Q: The starting design is a 63-residue minibinder against an ATP-dependent zinc protease from Pseudomonadota, or possibly one domain of it.

Target: MKNLQRQKPKPRERQIIGWREMVGLPELGISALRAKIDTGARTSALHAVDLRVFEKDGMHWIEFHVPQPGKPRSERCSARLVDERQIKNTSGVPEDRYVIETLLVFGKRHWHMEVSLADREKMEFDLILGRTAVRRRKLLVDPGKSFLVGPPGGASPDQSDKPDQSDKKADTAIKRPRPRKTSRANHLQTGS

Starting binder: MTMEEFLEFLEQEFLVMAKALLAGDTSKHSKSDAIQDYEAMVLNFGEEKISSEVKEYYKKLQQ

Predicted complex (target, then binder):
């Protein structure tokens, strides 16, 4: 009996997740936070107040407070400011928002994501994860389940989770120029 | 954190929410949100693992 016994790499299987999960934002000092998986949103949003933009080492940064139980208002974090975008608020009205890049811890996986900063004091979720945070991660949302991925993992020396590379641009190929704006928080740092 | 610590964390968040709701504060969470939290804990951990305090507040929310 002949078997084709060249072992193929196993395709990554989709992970079933709940419509809401507990996640970590360790670079912001948040070890655990509820997040809604919001497939209706392109860009993630994080509740933050007292926003201040500054420059450091030739890069734009933003300092802010993330209200959390047990964290005084004087406790501030900072993150790289990667963009300023028009994002629809809960009423569907576009408004300018600052967008940061920060590490997301999602169960035993972690990766950097873009997230906008907004005043969400009256919203049910301080964090929503939009499509850019979760796409190409082999995730499937079960709308009837919650907290399936377990607690956010601790800091790990393991590599960041890589997105599905089917859409990655070649470094040496010029395919289609991206529209560029005068904003100097341009997209040279990562392909999102 | 361990799975036991994770359950304790979820239970504490439920209790904060339930106490606020019973005091009439619906500004951040609804009763439905608290019920969904409880049901998620039961589904993920089993009802026998849920503390009696959490079960008592769940019962109060349903009245």
């Amino acid at each position: 009996m002949k078997n084709l016994q060249r072992q193929k790499p196993k395709p990554r299987e989709r992970q079933i997740i709940g419509w809401r999960e507990m996640v970590g934002l360790p670079e912001l000092g948040i070890s655990a936070l509820r997040a809604k998986i919001d497939t209706g949103a392109r860009t993630s949003a994080l509740h933050a107040v007292d926003l201040r933009v500054f420059e450091k080492d030739g890069m734009h940064w933003i300092e802010f407070h993330v209200p959390q139980p047990g964290k005084p208002r004087s406790e501030r974090c900072s993150a790289r400011l990667v963009d300023e975008r028009q994002i629809k608020n809960t009423s569907g009205v576009p408004e300018d928002r600052y967008v940061i890049e920060t590490l997301l811890v999602f169960g035993k996986r972690h990766w950097h994501m873009e997230v906008s900063l907004a005043d969400r004091e009256k919203m049910e979720f301080d964090l929503i994860l939009g499509r850019t945070a979760v796409r190409r991660r082999k995730l499937l949302v079960d709308p009837g389940k919650s907290f399936l991925v377990g607690p956010p993992g601790g800091a790990s020396p393991d590599q960041s989770d890589k997105p599905d590379q089917s859409d990655k641009k070649a470094d040496t190929a010029i395919k289609r120029p991206r529209p560029r704006k005068t904003s100097r928080a341009n997209h040279l740092q990562t392909g999102s | 954190m361990t799975m036991e610590e994770f359950l304790e964390f979820l239970e504490q968040e439920f209790l904060v929410m339930a106490k606020a709701l019973l005091a009439g504060d619906t500004s951040k969470h609804s009763k439905s949100d608290a019920i969904q939290d409880y049901e998620a804990m039961v589904l993920n951990f089993g009802e026998e693992k849920i503390s009696s305090e959490v079960k008592e507040y769940y019962k109060k929310l349903q009245q």

How does the binder sit?

A: On its first helix, F6, F9 and L10 cover a patch formed by target M22, A32, F147, G150 and P151, while E13 pairs with target R34. On its second helix, D37 pairs with target R20 and R34, and A40, L43 and N44 follow the target loop from K145 to F147. All structures here, and all gains or losses in binding, are computed rather than measured.

Q: The first step is binder Q36->D, on the second helix, where the glutamine has a backbone hydrogen bond to target R20. Is this version a better binder?

A: Yes, it is predicted to be better. The backbone bond stays, and binder K28 gains contact with target M123. A negative charge may suit the nearby arginine, although no new salt bridge appears. The D36 design becomes the current lead.

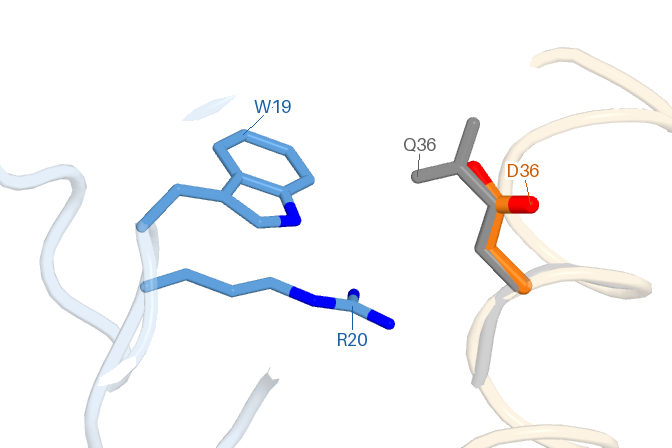
Binder Q36->D near target W19 and R20, with the old side chain gray, the new one orange and target residues blue. In every panel, a dashed line is a polar contact in that particular model; the text counts only contacts that most of the models share.

Q: Binder F6 rests against target M22, F147, G150 and P151. In what direction, if any, does F6->Y move binding?

A: Downward, by prediction. Tyrosine loses target F147 while keeping the other partners, and binder L10 and E13 now touch target M22. The added hydroxyl probably fits poorly in this largely nonpolar patch.

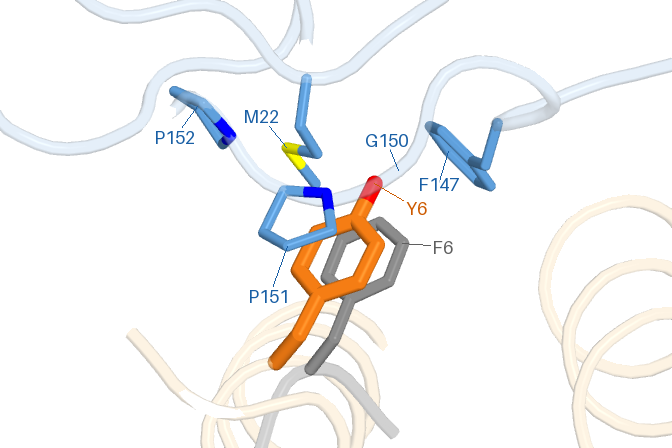
Binder F6->Y with target M22, F147, G150, P151 and P152.

Q: Binder E13 forms a salt bridge with target R34. Does E13->A weaken or strengthen the association?

A: It is expected to weaken it. Alanine makes no lasting contact with the target. The likely cost is the charge pair, since a methyl group has neither the reach nor the charge to hold an arginine.

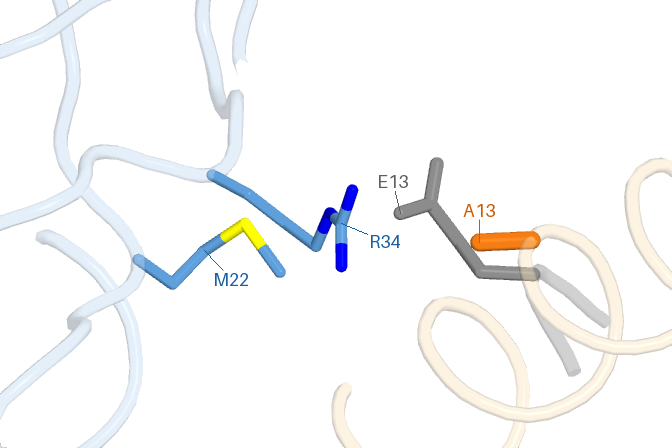
Binder E13->A beside target M22 and R34.

Q: In the binder's loop, H29 leans on target E124. Would H29->Y be preferred over the current lead?

A: No, the current lead is predicted to bind better. The variant cannot be placed reliably on the target, so there are no contacts to explain the loss.

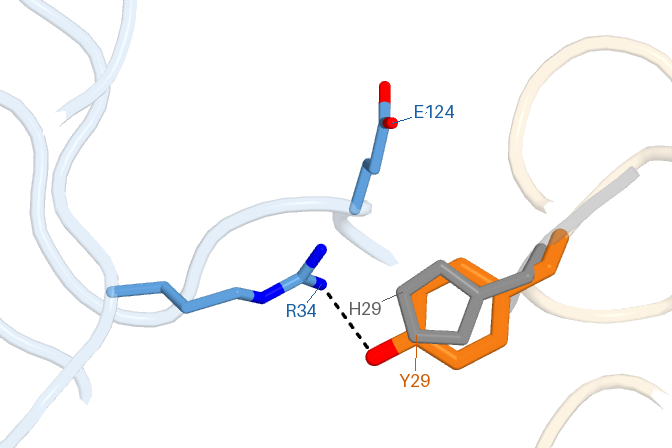
Binder H29->Y near target R34 and E124.

Q: Next door, binder K28 touches target M123 and forms a salt bridge with target D126. Is K28->I an improvement or a regression?

A: A regression in modelled binding. Isoleucine only grazes target M123 and E124, and binder F9 loses target A32. The mutation seems to give up a charge pair with little to replace it.

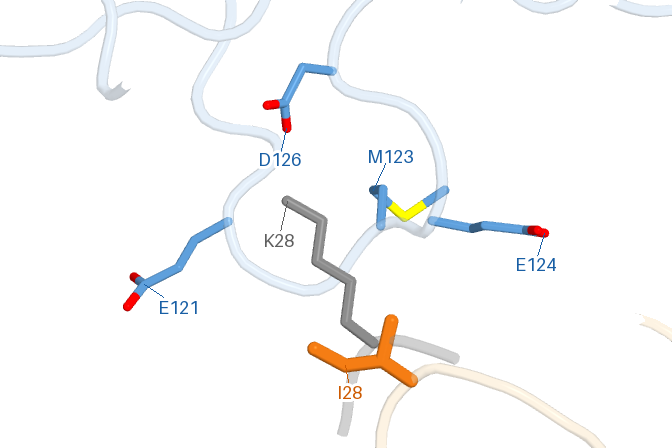
Binder K28->I with target E121, M123, E124 and D126.

Q: Binder E13->D shortens the acid that pairs with target R34. Would the binder hold on more firmly?

A: No, less firmly, according to the prediction. Aspartate still forms the salt bridge and also lies against target R34, so the contacts do not explain the drop. Taken with the alanine result, it suggests that glutamate's length matters as well as its charge.

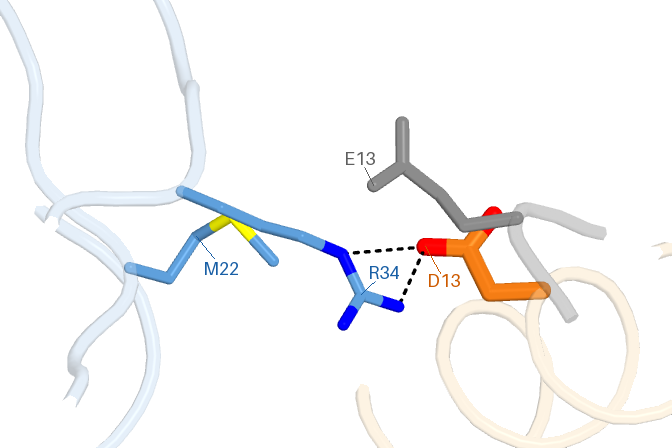
Binder E13->D beside target M22 and R34.

Q: Binder K28->Y puts an aromatic ring in place of the lysine that meets target M123 and D126. Is that a better binder than the current lead?

A: No, they are predicted to be on par. The binder shifts, and its tyrosine settles against target P67, Q68 and P69. Binder F9 gains target P151 and binder D37 gains target F147, while binder F6 loses target M22. Binder H29 and D33 both leave target E124, which for D33 removes a close pairing of like charges. Gains and losses plausibly cancel, and the current lead keeps K28.

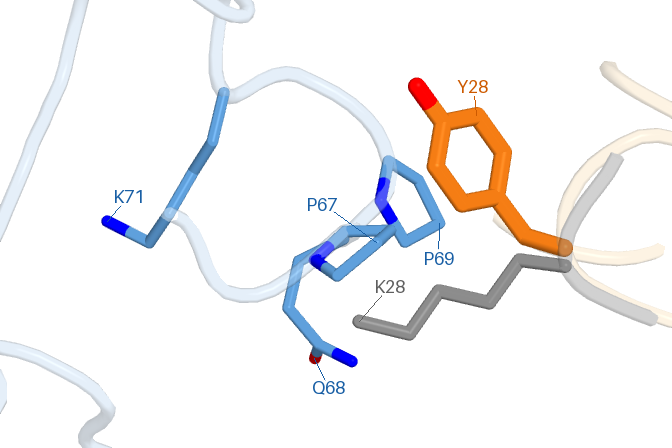
Binder K28->Y near target P67, Q68, P69 and K71, with the old binder laid onto the new pose.

Q: Binder F6->L keeps a hydrophobic side chain but removes the ring lying on target M22, F147, G150 and P151. Which way does binding move, if at all?

A: Sharply downward in the prediction, and no dependable pose emerges. Hydrophobicity alone appears insufficient here, perhaps because leucine lacks the broad, flat face that suits packing against glycine and proline.

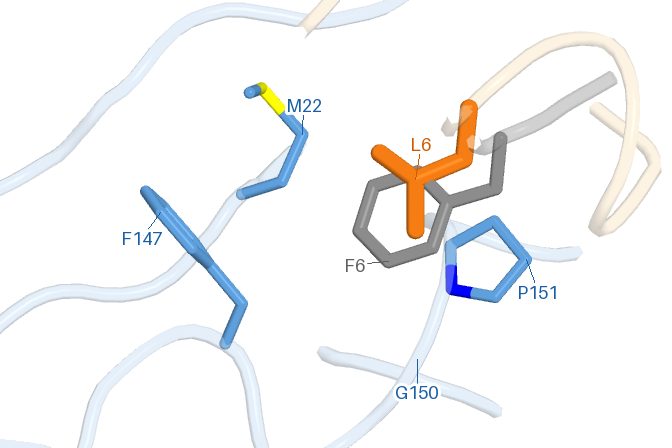
Binder F6->L with target M22, F147, G150 and P151.

Q: On the second helix, binder A40 touches target F147. Does A40->Y strengthen the association or weaken it?

A: It weakens the computed association. How the variant sits is uncertain. A tyrosine may be too large for a spot where the helix comes close to the target loop, but that is only an inference.

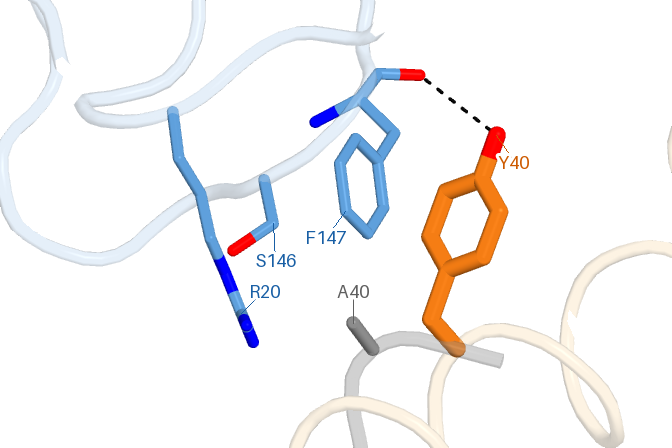
Binder A40->Y near target R20, S146 and F147.

Q: Binder D36 has the backbone hydrogen bond to target R20. Would D36->W be preferred for engaging the target?

A: No, the current lead is expected to bind far better. The tryptophan variant has no trustworthy placement. Since both aspartate and glutamine fit here, a bulky, rigid ring may crowd a site suited to smaller polar groups.

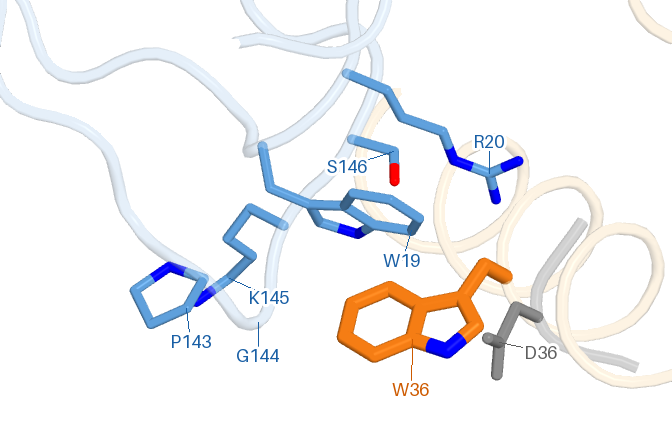
Binder D36->W with target W19, R20 and the loop from P143 to S146.

Q: Binder D37->V removes the acid that pairs with target R20 and R34. Is this step an improvement or a regression?

A: Neither, as predicted binding is about level. Valine lies against target F147 and the binder repositions. Binder M1, M3 and F9 gain target A32, P151 and R34 respectively, while binder F6 loses target M22 and F147, and binder F9 loses target A32. New packing may offset the lost salt bridges. The current lead keeps D37.

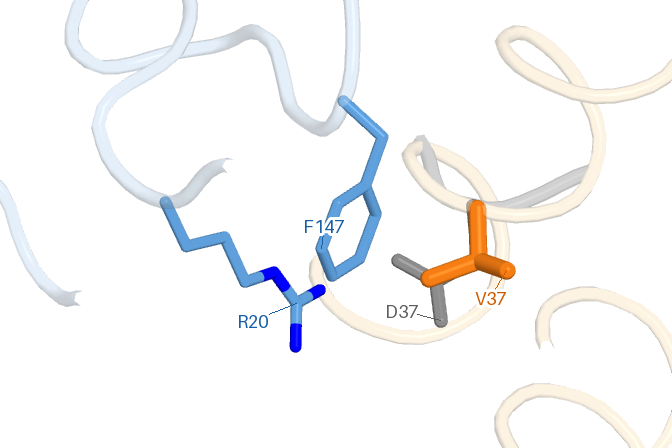
Binder D37->V near target R20 and F147, with the old binder laid onto the new pose.

Q: Binder N44 makes a hydrogen bond to the backbone of target S146. With N44->L, would the grip be firmer?

A: No, the modelled grip is looser. Leucine contacts target F147, but its side chain cannot hydrogen bond. Binder M3 gains target P151, and binder K28 trades packing against target M123 for a bond to its backbone. These additions apparently do not repay the lost polar link to the target loop.

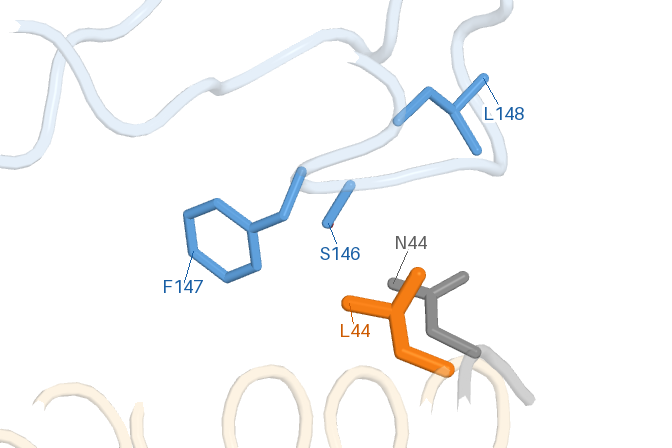
Binder N44->L beside target S146, F147 and L148.

Q: Binder F6->N puts a small amide where the ring meets target M22, F147, G150 and P151. Does that make a better binder?

A: No, it is predicted to be a far poorer one, and its position on the target is unresolved. Asparagine is both smaller and more polar, so it probably leaves the nonpolar patch badly covered.

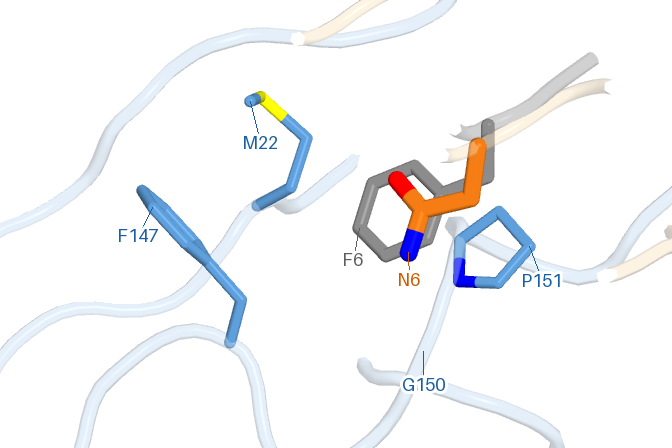
Binder F6->N with target M22, F147, G150 and P151, the variant laid onto the earlier design's pose.

Q: Binder F6->W offers those same target residues a larger ring system. In what direction does that move binding?

A: Downward, as computed, though less steeply than with leucine or asparagine. Like tyrosine, tryptophan keeps target M22, G150 and P151 but loses F147. Binder K28 also comes off target M123. An aromatic ring seems to preserve much of the fit, with phenylalanine matching the space most closely.

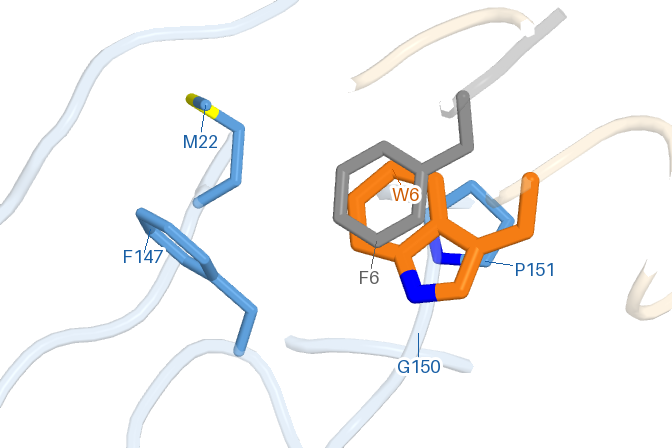
Binder F6->W with target M22, F147, G150 and P151.

Q: Binder N44->H replaces the amide bonded to the backbone of target S146 with a polar ring. Does it weaken or strengthen the association?

A: It is predicted to strengthen it. Histidine bonds to the backbone of target F147, and the pose changes. Binder M1, M3 and F9 gain target A32, P151 and R34 respectively. Binder F9 leaves target A32, and binder K28 lets go of target M123 and D126. Unlike leucine, histidine retains a hydrogen bond to the target loop, which may support the new seating. The current lead now carries D36 and H44.

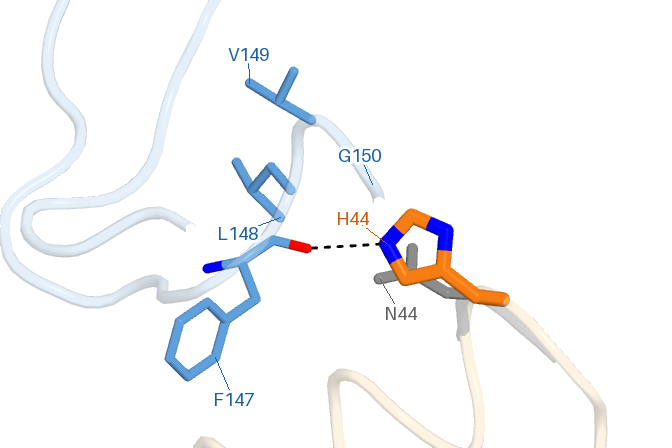
Binder N44->H near target F147, L148, V149 and G150, with the old binder laid onto the new pose.

Q: In this pose, binder D36 touches target S146 and hydrogen bonds to it. Would D36->Q, restoring the starting residue, be preferred over the current lead?

A: Yes, it is predicted to bind far better, and it becomes the current lead. Glutamine hydrogen bonds to target W19, S146 and the backbone of G144, and rests against target G144 and K145. Its longer side chain can both donate and accept hydrogen bonds, which probably suits the shifted helix. Aspartate is favored alongside binder N44, but glutamine alongside H44.

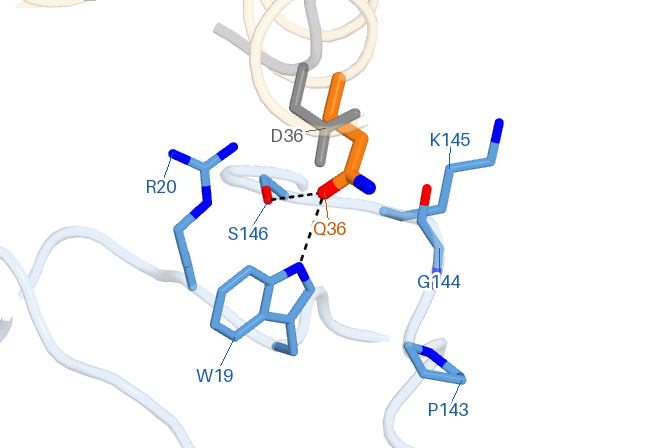
Binder D36->Q with target W19, R20 and the loop from P143 to S146.

Q: Which design comes out best overall?

A: The one with Q36 restored and H44 retained: MTMEEFLEFLEQEFLVMAKALLAGDTSKHSKSDAIQDYEAMVLHFGEEKISSEVKEYYKKLQQ

It differs from the start only by N44->H, yet its predicted binding is far better, and its interface is modelled with confidence.

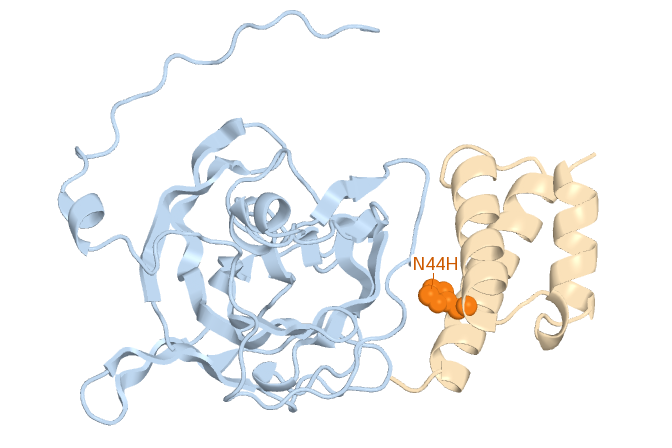
The whole final complex, with the target pale blue, the binder pale orange and the side chain changed by N44->H as orange spheres.

Q: What does this target want from a binder?

A: The predictions favor a hydrophobic face, made of binder M1, M3, F6, F9 and L10, over the patch around target M22, F147 and P151. Binder position 6 does best with phenylalanine: larger aromatics cost something, and leucine or asparagine costs much more. Beside that face, they favor glutamate over alanine or aspartate at binder position 13, which pairs with target R20 and R34 in the final design.

Along the second helix, they favor hydrogen bonds to the target loop from G144 to F147, supplied by binder H44 and Q36 together. Binder D37 and E39 add salt bridges to target R20 and K145 respectively, and binder L43 lies against target L148. The charges at binder positions 28 and 37 look replaceable when new packing compensates.

In the backgrounds tried, the predictions disfavor tryptophan at binder position 36, tyrosine at 29 or 40, isoleucine at 28 and leucine at 44. They also favor revisiting earlier choices once the binder shifts, because the best side chain at one position can depend on another.